# Reshaping a nanobody against ribonuclease HII

A glutamine on one helix of bacterial ribonuclease HII gets an unusual amount of attention from our starting nanobody. The binder's CDR3 loop wraps it in backbone hydrogen bonds, while a framework tyrosine and tryptophan press in from the side.

The target sequence: MKVIEQLLIQSGISPIAGVDEAGRGACAGPLVIAAVVLKDPFAPELAPVRDSKEISEGKREEVFELIESIASSISVVIVPAEEVDARGVHAANLDGMRRAVNGLDVIPAYVLTDGYAIEGLGLPNLAVWKGDQVVVSISAASVIAKVTRDRIMRQMDTEFPLYGFAGHKGYITAAHTQALNEHGPCAQHRQSFSNVAALIHKQ

The starting nanobody: QVQLVETGGGLVQPGGSLRLSCTASGFTISNYMMTWYRQAPGKQRELVAVIFRRPSITNYTDSVRGRFTISRDNTKNMVYLQMNSLKPEDTAVYYCNVGGATSWGQGTQVTVSS

Predicted starting complex, target first:
């Protein structure tokens, strides 16, 4: 599993796209999906991407810029909270993954995703357990999605300053729950999520 | 001093077009993700469009997709928003910013009168 990109390339299957999302579990803000094609997944300069788990926000911004400079193709889809509510988070995520792959500058020969296969894609694809840790193409997509979403959430904090979005990025935390109980949901909260829905019906 | 200045707003009829400009001074935009936001009367600012360092990587909110085009000219230190097929609901103050930045300029007013 940790060498799947090597096996595909050695079998003549390239280019490979990695796909991942950010914000699936957040009760506020957008869902962001990224697809990334790396020119050479084995290039030594990708070491920071392979080691990008559990790094600081500042370090992740540096890795993001590295990926932007060396990837052969990058595609990003931003799904707002109201679309997540309208479709449901799982369906929105799958649709976002299809849109991200279809937005690449090249048609990938194979697509690797973190956790969930992409139904209805029309291309060979495989879900990899903890793929953002073991598949560098998925790790790159994970960083692109995460940094893009975090930037949006920092700016969202200026518009909705009562919730702490700059810190928790819309995820369910003690601080976020306290703010929701005190102030109620805002326009960026996902009204279909159970914790948010419970507050909307209160008067 | 670091500044982003939005221009090109105005009054247009439904179906009309406008081109907004964002001029950066005090820094270069070439290494940054750039964004357009808008704030309609009585609402908070919302994301409209994103352009990455690579100009081919763009994204749009659903309500403007296919009508608006974000672009950049790094040599002029400028970002643009071409707005076509304008609707009354596009009426807002439009703001340009670096992705993730939390301070805002004056914006430029777009009014679509029916």
């Amino acid at each position: 599993m940790k060498v799947i990109e090597q096996l595909l390339i050695q079998s003549g299957i390239s280019p490979i796209a990695g796909v991942d999302e950010a914000g699936r579990g957040a009760c506020a803000g957008p869902l962001v999906i990224a697809a990334v094609v790396l020119k050479d997944p084995f290039a030594p300069e990708l070491a920071p991407v392979r080691d990008s788990k559990e790094i600081s926000e500042g370090k992740r911004e540096e890795v993001f810029e590295l990926i932007e400079s060396i990837a052969s193709s990058i595609s990003v889809v931003i799904v707002p909270a109201e679309e997540v509510d309208a479709r449901g988070v799982h369906a929105a995520n799958l649709d976002g993954m299809r849109r991200a792959v279809n937005g690449l500058d090249v048609i990938p020969a194979y697509v690797l995703t973190d956790g969930y296969a992409i139904e209805g894609l029309g291309l060979p694809n495989l879900a990899v357990w903890k793929g953002d840790q073991v598949v560098v193409s998925i790790s790159a997509a994970s960083v692109i999605a995460k940094v893009t979403r975090d930037r949006i959430m920092r700016q969202m904090d200026t518009e909705f300053p009562l919730y702490g979005f700059a810190g928790h990025k819309g995820y369910i935390t003690a601080a976020h729950t306290q703010a929701l109980n005190e102030h109620g949901p805002c326009a960026q909260h996902r009204q279909s999520f159970s914790n948010v829905a419970a507050l909307i019906h209160k008067q | 001093q670091v500044q982003l200045v939005e221009t090109g707003g105005g009054l247009v009829q439904p179906g009309g077009s406008l081109r907004l400009s964002c001029t950066a001074s005090g820094f270069t935009i070439s290494n940054y993700m750039m964004t357009w936001y808008r704030q309609a009367p009585g609402k908070q600012r919302e994301l409209v469009a994103v352009i990455f360092r690579r100009p081919s990587i763009t994204n749009y909110t659903d309500s403007v997709r296919g009508r608006f085009t974000i672009s950049r000219d790094n040599t002029k230190n400028m970002v643009y928003l071409q707005m076509n097929s304008l609707k009354p609901e596009d009426t807002a103050v439009y703001y340009c910013n670096v992705g993730g930045a939390t301070s805002w300029g004056q914006g430029t007013q777009v009014t679509v009168s029916s």

That glutamine is the target's Gln155, counting straight along each chain rather than by an antibody numbering scheme. Nearby, the binder's CDR2 spans the helix carrying Phe64 and Glu68 and the strand carrying Ile74, Val76 and Ile78.

Every structure and binding change here is a computer prediction, with nothing measured at the bench. Each mutant is built on the best design so far and compared with it. Swapped residues always belong to the binder, and the partners they touch belong to the target.

## Gly100→Gln

Gly100, in CDR3, hydrogen-bonds to Gln155 through its backbone. Giving it a glutamine side chain is predicted to impair binding severely, and the mutant has no dependable placement on the target. Glycine fits tight spaces and adopts backbone angles that other residues resist, so the loop may need either property to reach Gln155.

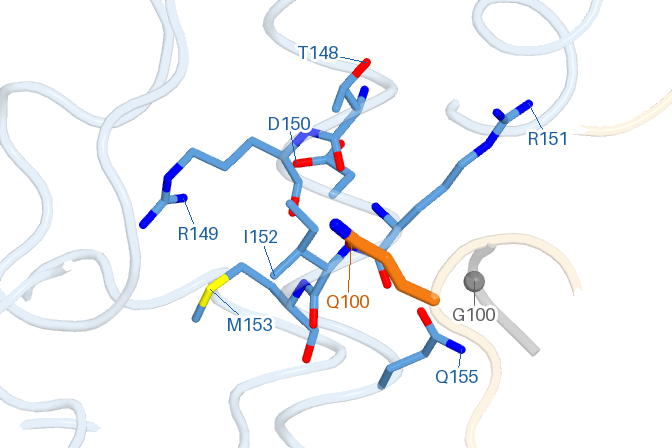
Gly100→Gln overlaid on the earlier pose near Arg151, Ile152 and Gln155, with the old side chain gray, the new one orange and target residues blue. Throughout, dashed lines are the polar contacts of just the one model drawn; the text goes by what most predictions agree on, which may be fewer bonds.

## Arg54→Ser

Arg54, in CDR2, hydrogen-bonds to the target's backbone at Glu68 and Ala71. Predicted binding after Arg54→Ser is sharply reduced, and the docking becomes uncertain. Arginine carries hydrogen-bond donors at the end of a long arm, well suited to backbone oxygens at a helix end. Serine is probably too short to stand in.

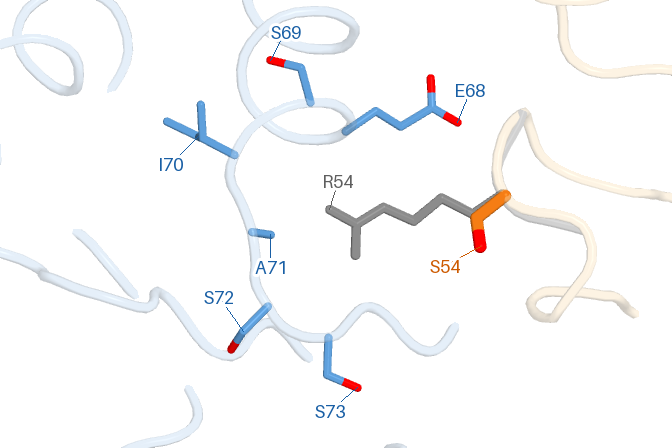
Arg54→Ser overlaid on the earlier pose beside Glu68, Ala71 and Ser72.

## Thr35→Asp, Asn59→Leu, Gly99→Ser and Gly100→His

Thr35 in CDR1 grazes Gln155, while Asn59 in CDR2 hydrogen-bonds to the Val76 backbone and rests against Val77 and Ile78. In CDR3, Gly99 brushes Arg151 and Gln155, and Gly100 bonds to Gln155.

Carrying all four swaps, the nanobody is expected to be a far weaker binder, with no settled pose. Losing Gly100 is a plausible cause, but the other swaps could contribute.

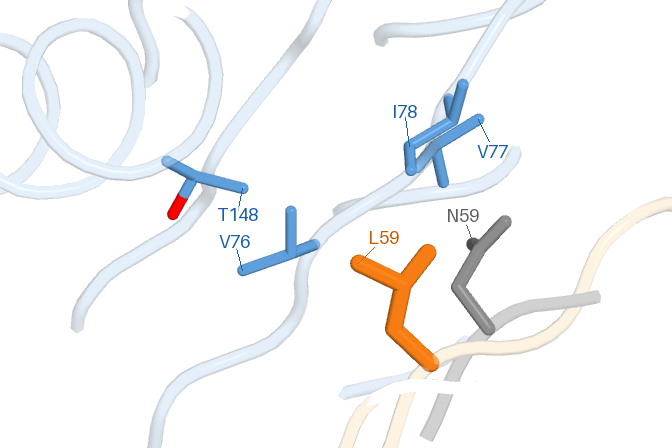
Asn59→Leu beside the target's Val76, Val77 and Ile78.

## Arg53→Val

Arg53, in CDR2, lies against Glu68 and makes a backbone hydrogen bond with it. Under Arg53→Val, modelled binding is much worse, and no trustworthy complex emerges. Valine keeps a backbone but gives up the reach and positive charge that probably suit a helix bearing both Glu65 and Glu68.

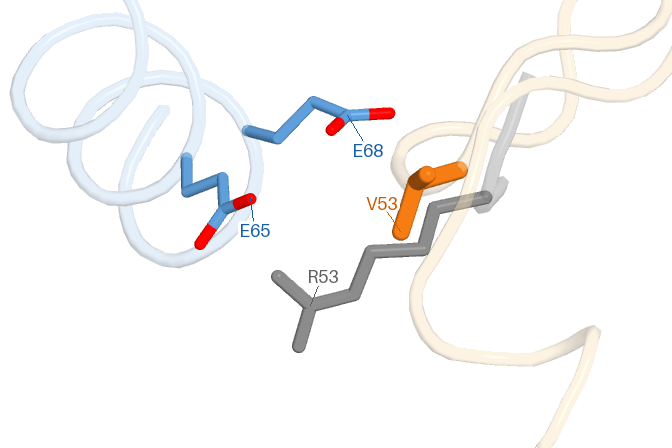
Arg53→Val overlaid on the earlier pose near Glu65 and Glu68.

## Gly100→Tyr

This mutant puts an aromatic ring on Gly100, the backbone partner of Gln155. After the swap, the nanobody is predicted to bind far more loosely, and its position is unresolved. Tyrosine and glutamine differ in chemistry yet fare alike, suggesting that the trouble lies in having a side chain here.

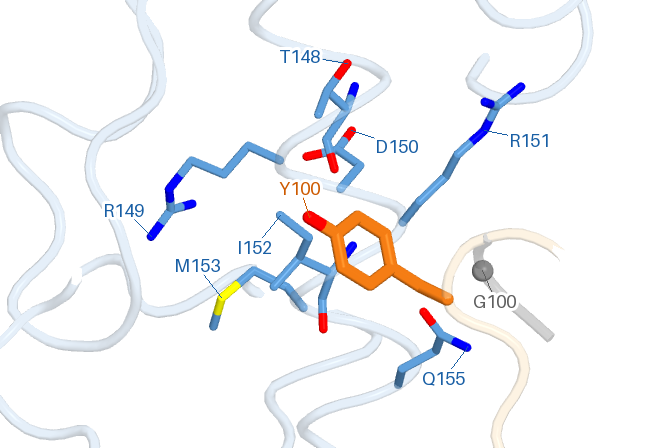
Gly100→Tyr overlaid on the earlier pose near Arg151, Ile152 and Gln155.

## Arg53→Ile, Thr58→Glu, Asn59→Leu and Thr102→Glu

In CDR2, Arg53 meets Glu68, Thr58 skims Val76, and Asn59 holds the strand from Val76 to Ile78. Thr102, in CDR3, leans on Thr158.

Swapped into the best design so far, this set greatly impairs computed binding and leaves no credible pose. It removes a positive charge and adds two negative ones against a site rich in glutamates. That could matter, though no single swap can be blamed.

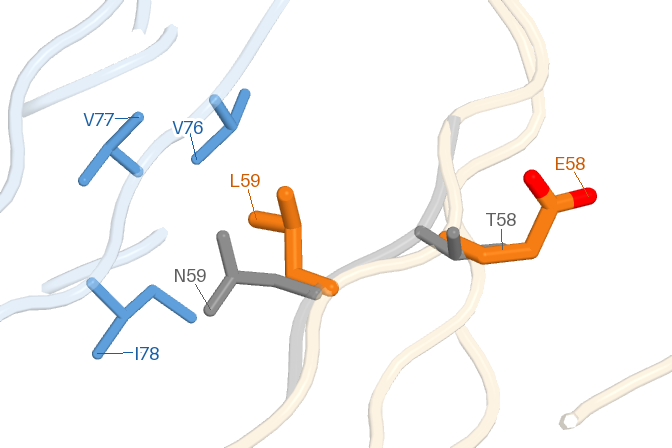
Asn59→Leu and Thr58→Glu overlaid on the earlier pose along Val76, Val77 and Ile78.

## Met33→Tyr

Met33, in CDR1, rests against Arg151. Met33→Tyr is predicted to weaken binding greatly, leaving the arrangement of the two proteins unclear. Methionine can bend around its neighbours, whereas tyrosine's broad, rigid ring may not fit the same gap.

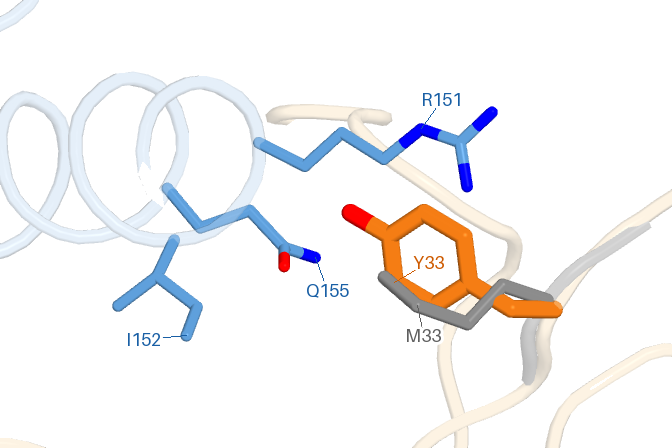
Met33→Tyr overlaid on the earlier pose near Arg151, Ile152 and Gln155.

## Ala101→Gly

Ala101, in CDR3, also reaches Gln155 with a backbone hydrogen bond. Predicted binding after Ala101→Gly is improved, and this mutant becomes the best design so far.

Gly101 keeps the bond, while over in CDR2, Phe52 adds Glu68 and Ile144 to its existing partners, Phe64 and Val76. Removing a methyl group may relax CDR3 and let the whole nanobody sit more snugly, although the local contacts alone don't explain the gain.

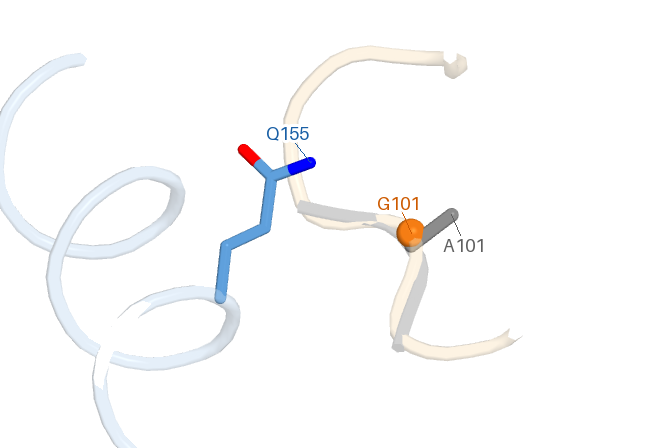
Ala101→Gly beside the target's Gln155.

## Gly101→Asp

The new Gly101 touches the target through its backbone bond to Gln155. Carrying aspartate there, the nanobody is a weaker binder in the prediction, so glycine stays.

The hydrogen bond survives, which leaves the drop unexplained by contacts. Since glycine beats both alanine and aspartate, this position may simply benefit from backbone freedom.

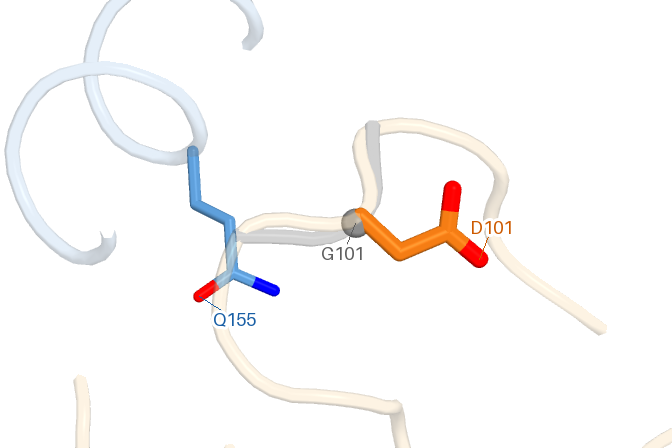
Gly101→Asp beside the target's Gln155.

## Thr35→Ser, Phe52→Leu, Arg54→Leu and Gly99→Val

Thr35 and Gly99 lightly touch Gln155, with Gly99 also brushing Arg151. Phe52 nestles among Phe64, Glu68, Val76 and Ile144, and Arg54 now bonds to the backbone of Ser72 as well as Glu68 and Ala71.

Under these swaps, modelled binding is far worse, with no reliable docking. Leucine cannot make Arg54's side-chain hydrogen bonds and would offer less surface than Phe52's ring. Either loss might hurt, but the effects cannot be separated.

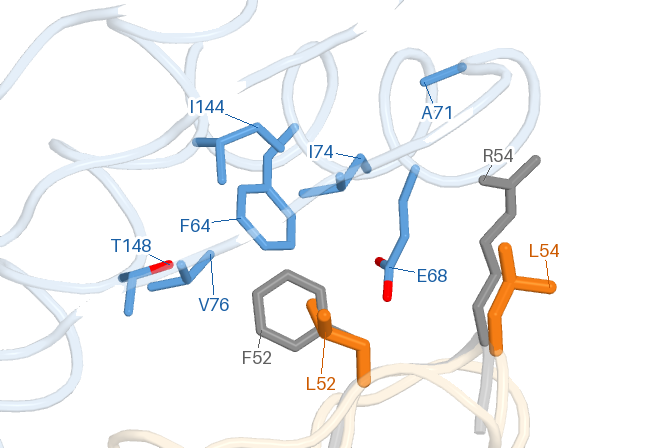
Phe52→Leu and Arg54→Leu overlaid on the earlier pose near Phe64, Glu68, Ala71, Val76 and Ile144.

## Thr28→Ser, Ile57→Val, Asn59→Val and Gly99→Ala

Thr28, in CDR1, has no lasting contact with the target. In CDR2, Ile57 lies against Ile74, and Asn59 bonds to the Val76 backbone and touches Ile78. Gly99 just brushes Arg151 and Gln155.

After these swaps, the nanobody is predicted to bind much more tightly, and all four join Gly101 in the best design so far.

Ser28 stays out of the interface, and Val57 keeps the Ile74 contact. Val59 trades the hydrogen bond for nonpolar contact with Val76 and Ile78, a sensible match for this greasy strand. Ala99 settles against Arg151, and Met33 now meets Phe64. Closer packing at positions 59 and 99 is a reasonable explanation, but neither swap is tested alone.

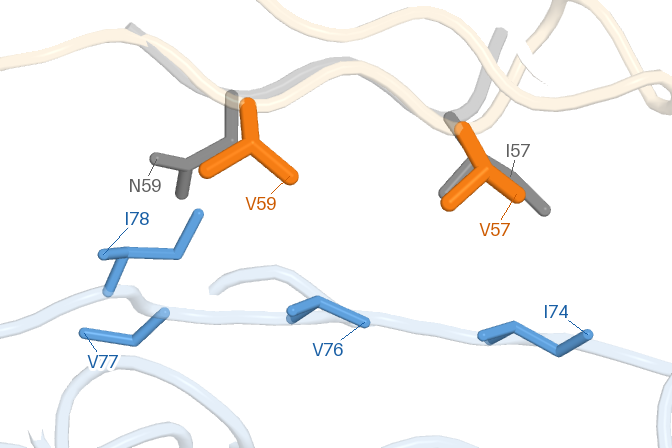
Asn59→Val and Ile57→Val along the target's Ile74, Val76 and Ile78.

## Arg54→Lys, Val57→Gln, Gly100→Asp and Thr102→Gly

Arg54 grips the target backbone at Glu68, Ala71 and Ser72, and Val57 covers Ile74. In CDR3, Gly100 bonds to Gln155 and Thr102 touches Thr158.

Introduced together, the swaps heavily impair predicted binding, and the complex is poorly defined. Lysine keeps arginine's charge but lacks its broad hydrogen-bonding head. With Gly100 also gone, though, this mutant cannot tell us whether lysine would do.

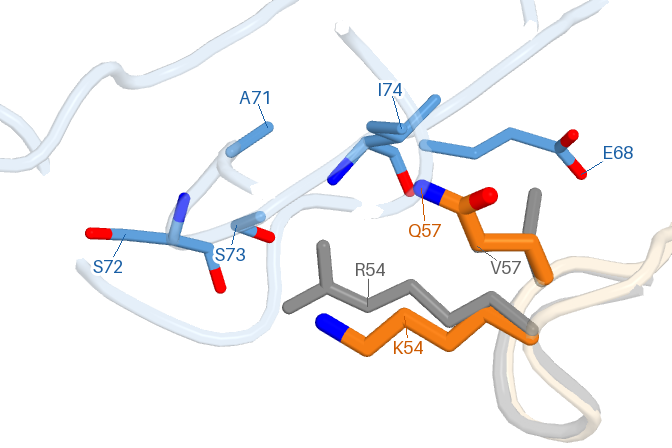
Arg54→Lys and Val57→Gln overlaid on the earlier pose near Glu68, Ala71, Ser72 and Ile74.

## Arg54→Tyr, Asn97→Gly, Val98→Leu and Gly100→Thr

Alongside Arg54 and its bonds to the target backbone, this mutant alters three CDR3 residues. Asn97 grazes Gln155, while Val98 and Gly100 hydrogen-bond to it through their backbones.

The combination is expected to damage binding badly, and it yields no convincing pose. Arg54 and Gly100 have each proved sensitive alone, so little can be inferred about positions 97 and 98.

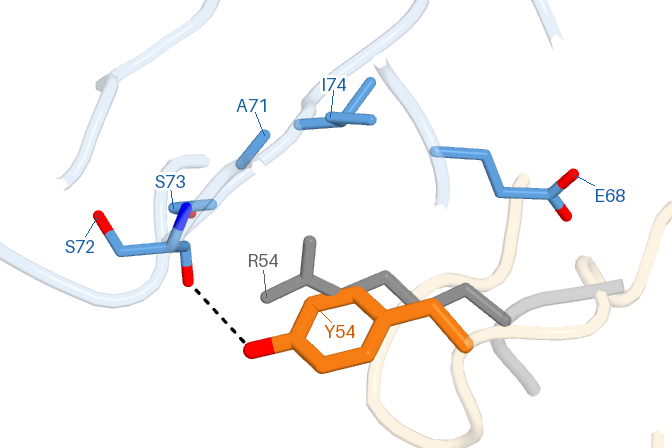
Arg54→Tyr near the target's Glu68, Ala71 and Ser72.

## Met33→Tyr beside Phe64

In the best design so far, Met33 lies against Phe64 rather than Arg151, giving a ring at this position a potential aromatic partner. Computed binding after Met33→Tyr is greatly reduced, and the docking is again doubtful. The same result in two settings suggests that this spot suits a slim, flexible side chain.

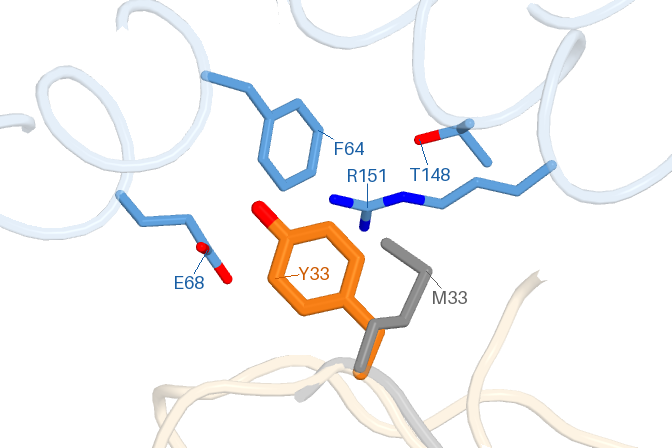
Met33→Tyr overlaid on the earlier pose near Phe64, Thr148 and Arg151.

## Arg53→Thr

Arg53 now forms salt bridges with Glu65 and Glu68, on top of its packing and backbone bond with Glu68. Carrying threonine there, the nanobody is predicted to be a much weaker binder, with no firm placement. Polar threonine and nonpolar valine are both short, branched and uncharged, which points to arginine's length and charge as the likely assets.

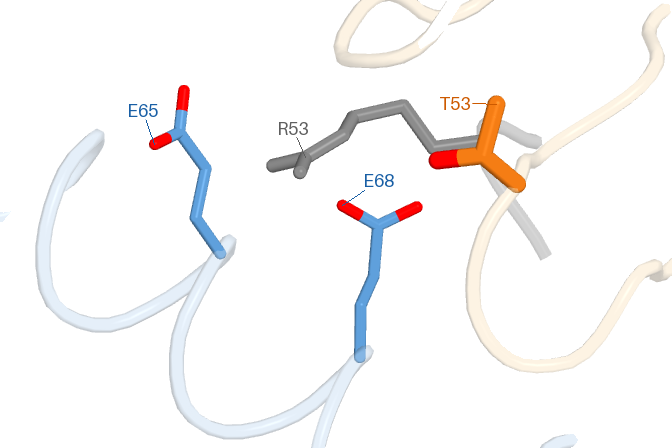
Arg53→Thr overlaid on the earlier pose near Glu65 and Glu68.

## Ala99→Phe

Ala99 tucks its methyl group against Arg151. Under Ala99→Phe, modelled binding is far worse.

The ring does reach Thr148, Arg151 and Ile152, but the nanobody shifts. Its framework Arg45 loses a backbone hydrogen bond and packing with Glu159, and Phe52 parts from Ile144. Phenylalanine appears to act as a wedge, gaining local contacts at the expense of the wider fit.

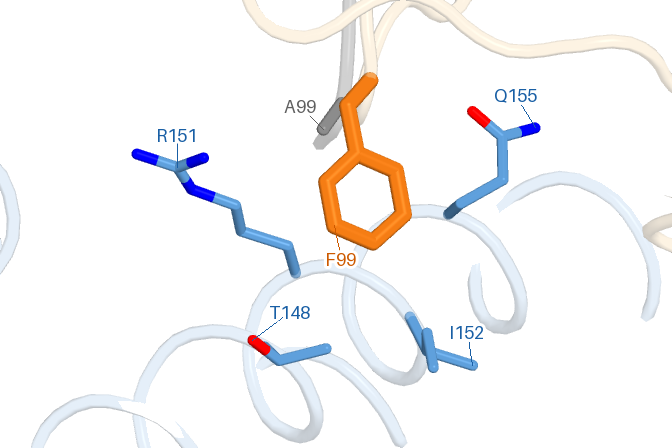
Ala99→Phe among the target's Thr148, Arg151, Ile152 and Gln155.

## What this target wants

The best design overall carries Thr28→Ser, Ile57→Val, Asn59→Val, Gly99→Ala and Ala101→Gly. It is predicted to bind far better than the starting nanobody, with a confidently modelled interface.

Its sequence: QVQLVETGGGLVQPGGSLRLSCTASGFSISNYMMTWYRQAPGKQRELVAVIFRRPSVTVYTDSVRGRFTISRDNTKNMVYLQMNSLKPEDTAVYYCNVAGGTSWGQGTQVTVSS

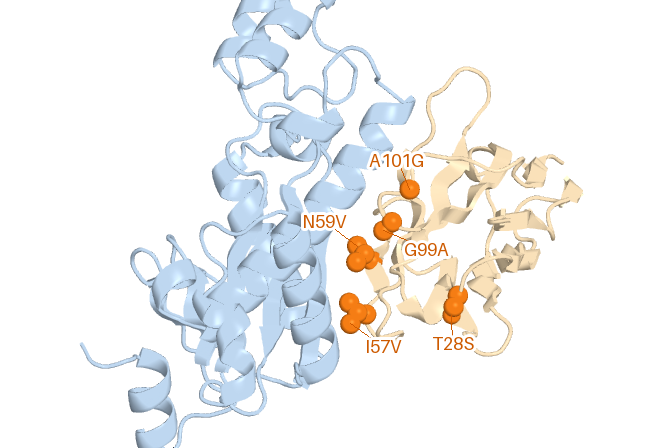
The final complex, with the target pale blue, the binder pale orange and side chains that differ from the start shown as orange spheres.

Around the target's Gln155, the predictions favor a compact CDR3 that presents its backbone: Val98, a small residue such as alanine at 99, and glycines at 100 and 101. The binder's Tyr37 and Trp104 flank that glutamine, Leu47 covers the target's Ile152, and Arg45 pairs with its Glu159, though these framework residues are never varied.

Across the site, the predictions favor arginines at binder positions 53 and 54, one for the charges of Glu65 and Glu68 and the other for the nearby target backbone. The target's Phe64 suits the binder's flexible Met33 and aromatic Phe52, and its Ile74, Val76 and Ile78 suit small nonpolar partners at 57 and 59. The support for those two valines, Phe52 and Ala99 comes largely from contacts and combined swaps.

What the predictions disfavor is shortening either CDR2 arginine, putting a bulky ring at 33 or 99, or replacing the glycines at 100 and 101.